# Editing a nanobody against a Prevotella DUF5043 protein

The target is the DUF5043 domain-containing protein from Prevotella sp. KH2C16.

Target sequence: MKPRAFLLILSLFLLSLPLRAQTNYYQTTKDFHEDGYVYRCETYGGSGYLQLYNLNNKYIHVSQKYLATGKNVPMYDMTEEFEKENWTKPKCYSIVNNAFTKEQTESCRGHTLGIELYINSETGKVMEVSFDFVNFGPFAYIPVSVFRKIETQLIEGVWFVPTEGGRKLNYISLYWNQELGTQIHK

Starting nanobody, numbered sequentially rather than by an antibody scheme: QVQLVESGGGLVQAGGSLRLSCAASESLDDKYYMGWFRQAPGPEREFVATINWDGDDTYYRNSVKGRFTISRDNAKNTVYLQMNNMKPEDTAVYYCAAIRRGGPLSPEDVNYWGQGTQVTVSS

Every structure and every statement about binding here comes from computation, and none from experiment.

## Step 1: G103S

Binder G103, in CDR3, shares a backbone-to-backbone hydrogen bond with target M75. With serine in its place, predicted affinity falls sharply, and the starting design remains the parent sequence.

The variant cannot be placed reliably on the target. Glycine allows backbone shapes that other residues strain to adopt, so even a small side chain may disturb this loop.

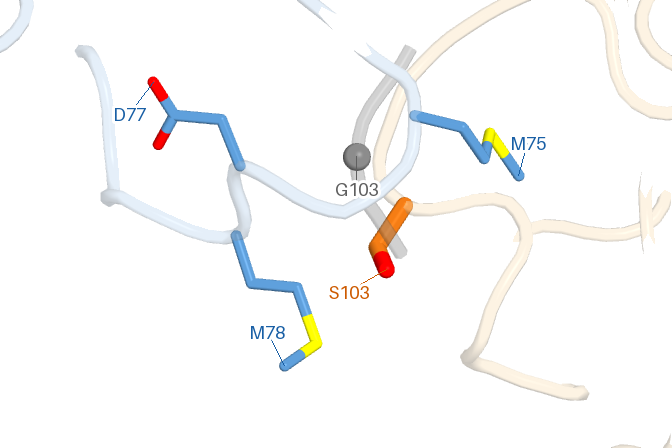
G103S laid onto the parent's pose near target M75, D77 and M78, with the old residue gray, the new one orange and the target's residues blue. In every panel, a dashed line is a polar contact in that particular model; the description keeps to bonds found in a majority of the models.

## Step 2: S27R/G102Y

In CDR1, binder S27 rests against target Y44 and hydrogen-bonds through its backbone to target S47. In CDR3, G102 only grazes target M75. Together the edits are expected to help, and both enter the parent sequence.

R27 keeps the serine's contacts. Y102 lies against target Q64, V73, P74 and M75 and hydrogen-bonds to the V73 backbone. Elsewhere, binder K31 gains a hydrogen bond to target Y171, while binder R100 loses one to target Y49. The new ring plausibly covers loop surface that glycine leaves bare, but this step cannot divide the credit.

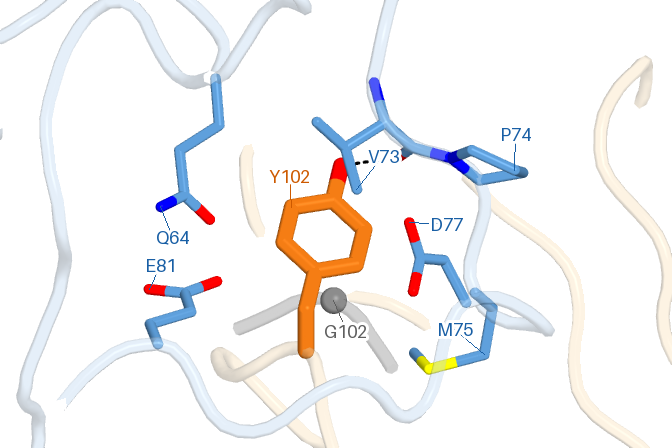
G102Y beside target Q64, V73, P74 and M75.

## Step 3: R27S

Binder R27, which touches target Y44 and S47, returns to serine while Y102 stays. Predicted affinity falls, so arginine is retained.

Serine reaches the same partners, but hydrogen bonds from binder Q1 to target T112 and from binder E26 to target S47 disappear. The reversion shows that arginine contributes in its own right, perhaps by covering the tyrosine ring better or by steadying its neighbours.

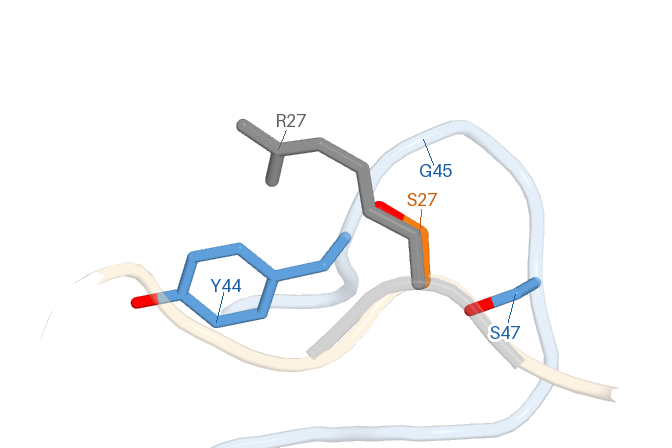
R27S near target Y44, G45 and S47.

## Step 4: K31I/D57L

Binder K31, in CDR1, hydrogen-bonds to target Y171 and the backbone of target Y59 and I60. Binder D57, in CDR2, sits against target P74 and bonds to the backbone of target M75. The pair is expected to hurt badly and is dropped.

No dependable binding arrangement emerges. Neither hydrocarbon side chain can form hydrogen bonds, a likely cause, though either edit could be responsible.

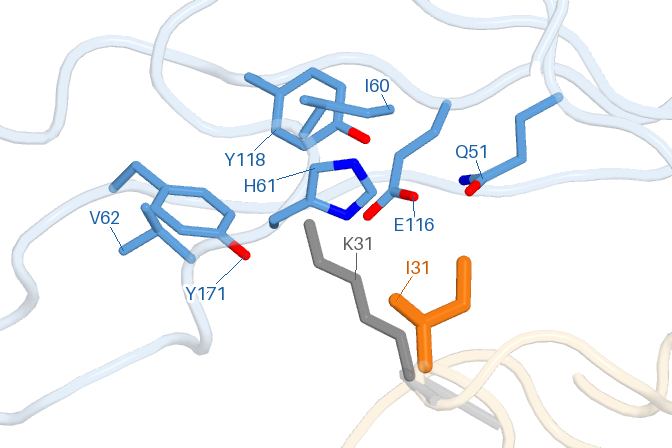
K31I overlaid on the parent's pose, with target I60, H61, V62 and Y171.

## Step 5: D29E

Binder D29, in CDR1, nestles against target strand residues Y44, Y49 and Q51, hydrogen-bonding to Y49. Glutamate brings a steep fall in predicted affinity, and aspartate stays.

The modelled complex is too uncertain to show new contacts. Since the charge is unchanged, the extra methylene is the likely problem: it may push the carboxylate out of a close fit.

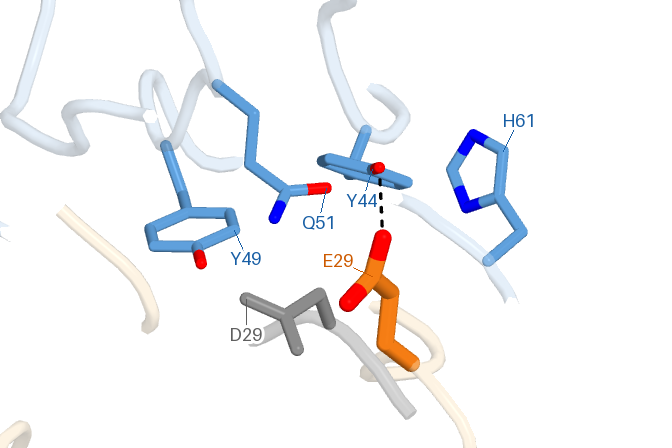
D29E with target Y44, Y49, Q51 and H61.

## Step 6: R27F

Phenylalanine replaces binder R27, which lies along target Y44 and bonds through its backbone to target S47. The edit is expected to hurt and is not kept.

F27 preserves both contacts and also reaches target G45, yet binder E26 again loses its hydrogen bond to target S47. Serine and phenylalanine share that loss, suggesting that arginine helps position its neighbour in a way bulk alone does not.

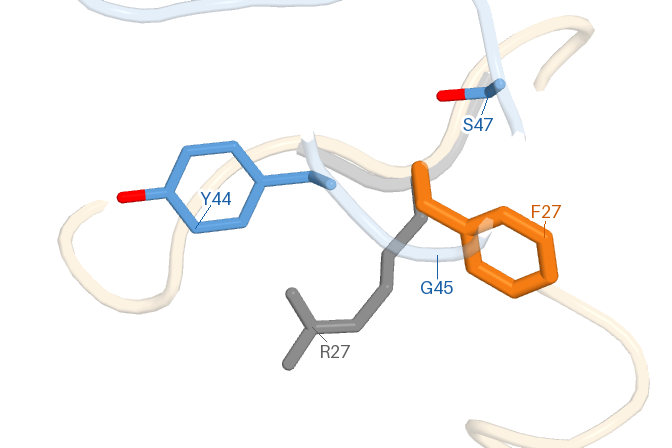
R27F beside target Y44, G45 and S47.

## Step 7: E26W

Binder E26, in CDR1, hydrogen-bonds to target S47 and the backbone of target G48, and leans on target F136. Predicted affinity falls far with tryptophan, leaving the parent sequence unchanged.

The variant has no trustworthy placement. A carboxylate suits the hydrogen-bond donors of this small target loop, whereas an indole probably crowds them without accepting their bonds.

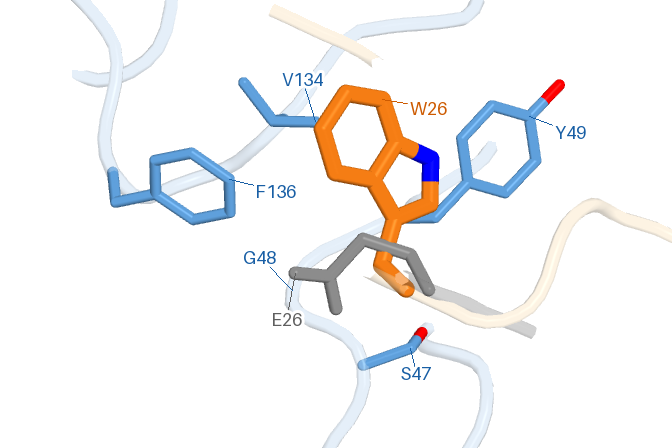
E26W near target S47, G48, V134 and F136.

## Step 8: P104Y/L105M

In CDR3, binder P104 brushes target M78 and E80, while binder L105 sits against target M75 and M78. Predicted affinity falls, and neither edit carries forward.

Y104 finds no consistent partner, and M105 meets target L174 instead of the methionines. Binder D57 also loses its hold on target P74 and M75. Contact with this target loop appears to loosen, though neither edit can be singled out.

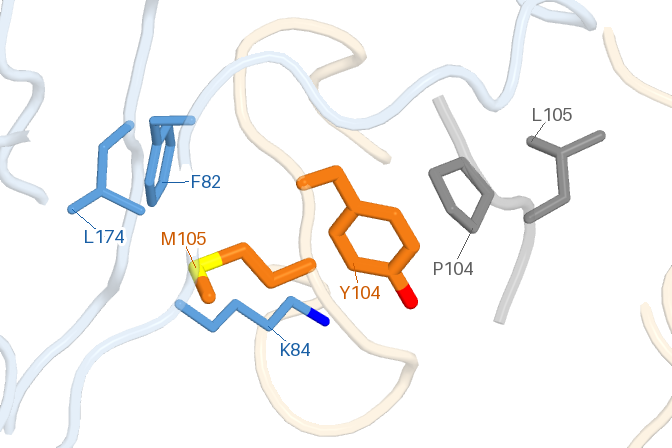
P104Y/L105M with the old binder laid onto the new pose, near target F82, K84 and L174.

## Step 9: P104S

Binder P104, at the fringe of target M78 and E80, now changes alone. Predicted affinity rises, and serine joins the parent sequence.

S104 merely skims target M78, so the contacts do not explain the gain. Releasing proline's backbone constraint may let CDR3 settle more comfortably.

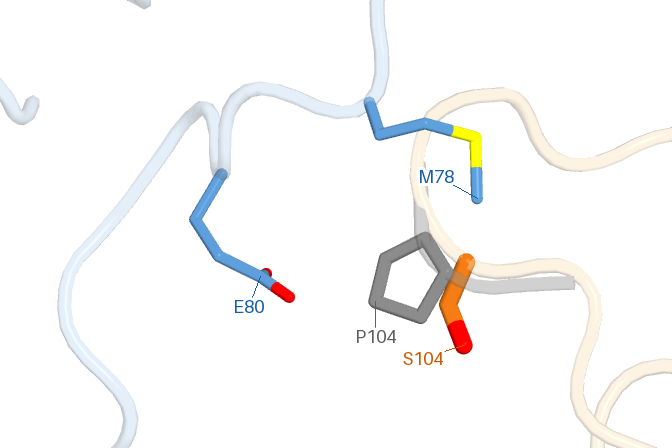
P104S beside target M78 and E80.

## Step 10: Y32F

Binder Y32, in CDR1, touches target Y49 and hydrogen-bonds to target Y175. Removing its hydroxyl is expected to help, and F32 is adopted.

The ring now rests against target Y175, and binder Q1 gains a hydrogen bond and close contact with target H111. A hydrogen bond does not always repay the cost of taking a hydroxyl out of water, so a plain ring may suit this aromatic patch better.

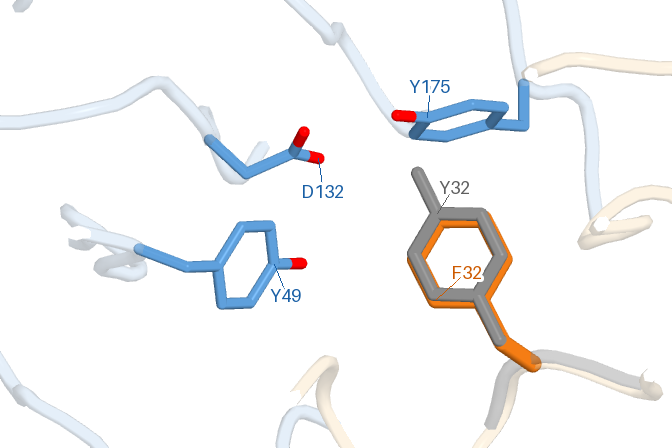
Y32F among target Y49, D132 and Y175.

## Step 11: D29H

Histidine replaces binder D29, which contacts target Y44, Y49 and Q51 and hydrogen-bonds to Y49. The fall in predicted affinity is large, so the parent sequence stands.

As with glutamate, no reliable complex is obtained. Both replacements are bigger than aspartate, consistent with a site that prefers a short acidic side chain.

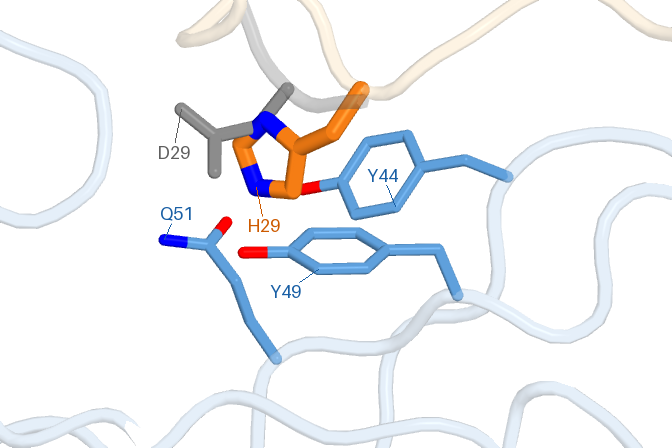
D29H with target Y44, Y49 and Q51.

## Step 12: R27S/G103S

Binder R27 contacts target Y44 and S47, while binder G103 now only lightly meets target M75, D77 and M78. This combination is expected to hurt and is set aside.

S27 keeps the backbone bond to target S47 but leaves target Y44, and S103 just grazes target M78. A new salt bridge from binder R101 to target E81 evidently does not compensate. Each edit was unfavorable alone in an earlier parent, so both may contribute, although S103 here permits a modelled complex.

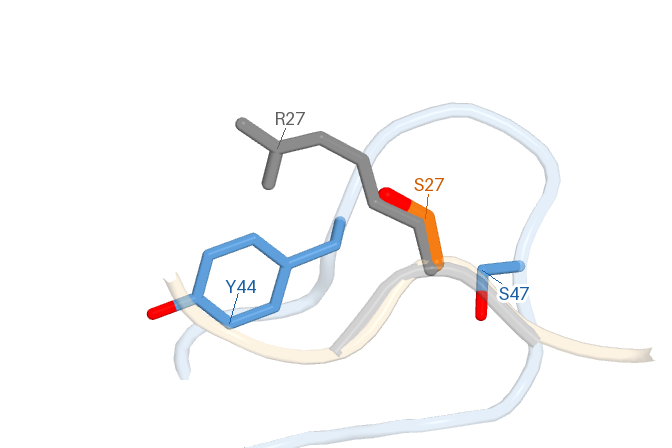
R27S next to target Y44 and S47.

## Step 13: R101W

Binder R101, in CDR3, forms a salt bridge with target E80. With tryptophan, predicted affinity falls, and arginine remains.

W101 makes only glancing contact with target S173, and binder Q1 loses its hydrogen bond to target H111. The edit seems to surrender a charge pair without finding a surface to bury the ring against.

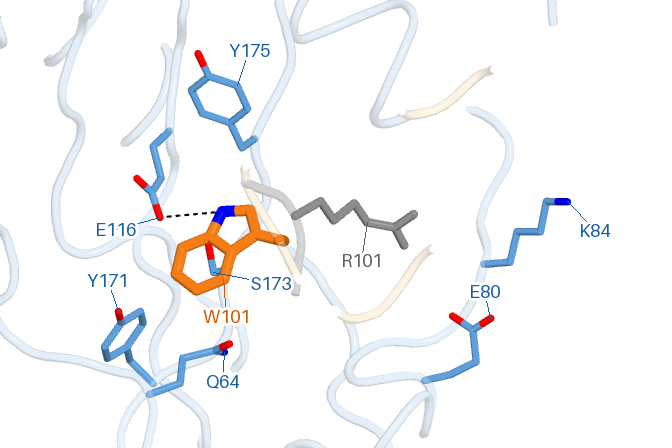
R101W near target E80, Y171, S173 and Y175.

## Step 14: K31M

Binder K31 now hydrogen-bonds to the backbone of target Y59, I60 and V62, as well as to target Y171. Methionine is expected to hurt greatly and is rejected.

M31 scarcely reaches target V62, S63 and Y171, and binder E26 and R27 both lose their bonds to target S47. Methionine approximates lysine's shape without its ammonium group, which points to that group as an anchor among the backbone carbonyls. Its loss could also account for step 4.

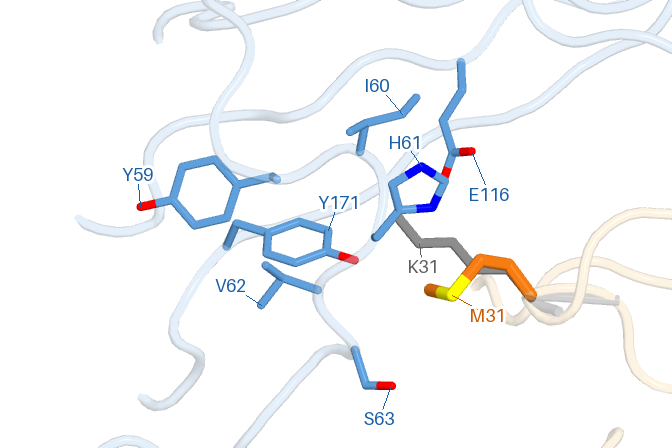
K31M with target Y59, I60, V62, S63 and Y171.

## Step 15: D29H/G103S

Binder D29 fits against target Y44, Y49 and Q51, and binder G103 lies loosely beside target M75, D77 and M78. Predicted affinity falls heavily, so both edits are discarded.

This time H29 is modelled with all of aspartate's contacts, including the hydrogen bond to target Y49, while S103 brushes target M78. Binder Q1 loses its bond to target H111, but the contacts hardly explain so large a fall. Step 11 suggests that histidine is enough to cause it, perhaps through its size or the lost negative charge.

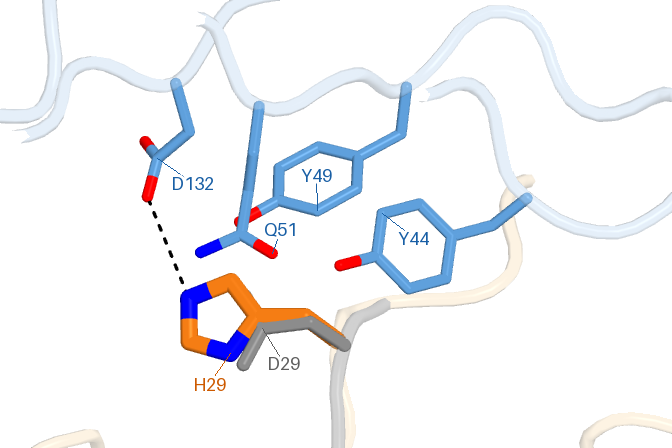
D29H beside target Y44, Y49, Q51 and D132.

## Step 16: R100Y

Binder R100, in CDR3, forms a salt bridge with target E116 and lies against target Y175. Tyrosine is expected to hurt severely, and the parent sequence keeps arginine.

No convincing placement is found. Arginine can pair with an acid while lying along a ring, and tyrosine probably fails because it offers only the ring contact.

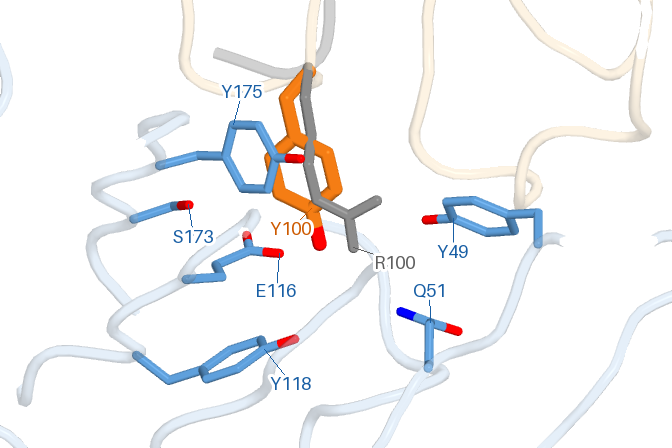
R100Y superimposed on the parent's pose, near target Y49, E116, Y118 and Y175.

## What this target wants from a binder

The best design carries S27R/Y32F/G102Y/P104S. Its predicted affinity is far above that of the start, and its interface is modelled with confidence.

Final sequence: QVQLVESGGGLVQAGGSLRLSCAASERLDDKFYMGWFRQAPGPEREFVATINWDGDDTYYRNSVKGRFTISRDNAKNTVYLQMNNMKPEDTAVYYCAAIRRYGSLSPEDVNYWGQGTQVTVSS

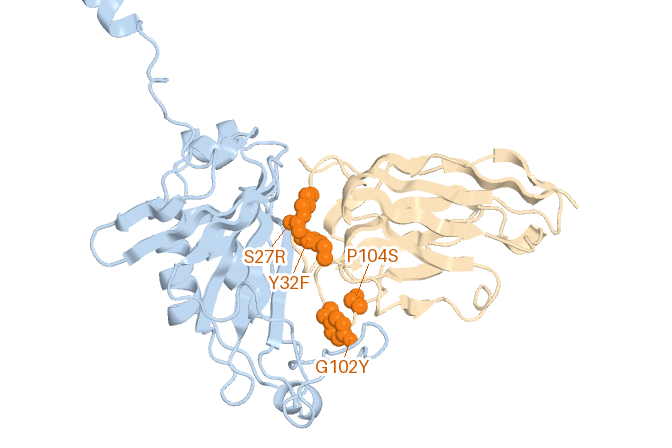
The whole final complex, with the target pale blue, the binder pale orange and the side chains that differ from the start as orange spheres.

In CDR1, the predictions favor precisely matched polar side chains: glutamate at 26 for target S47 and G48, a short aspartate at 29 for target Y44, Y49 and Q51, and lysine at 31 for the backbone of target Y59, I60 and V62. They also prefer arginine at 27, beside target Y44, and phenylalanine at 32, against target Y175.

In CDR3, they favor arginines at 100 and 101, opposite target E116 and E80, with glycine at 103 and serine at 104. Binder Y102 touches target V73, while binder D57 and L105 hold the target loop around M75, although none of these positions is tested alone.

The predictions argue against trading the charged anchors for hydrophobic or aromatic side chains, enlarging binder position 29, or adding a side chain at binder position 103.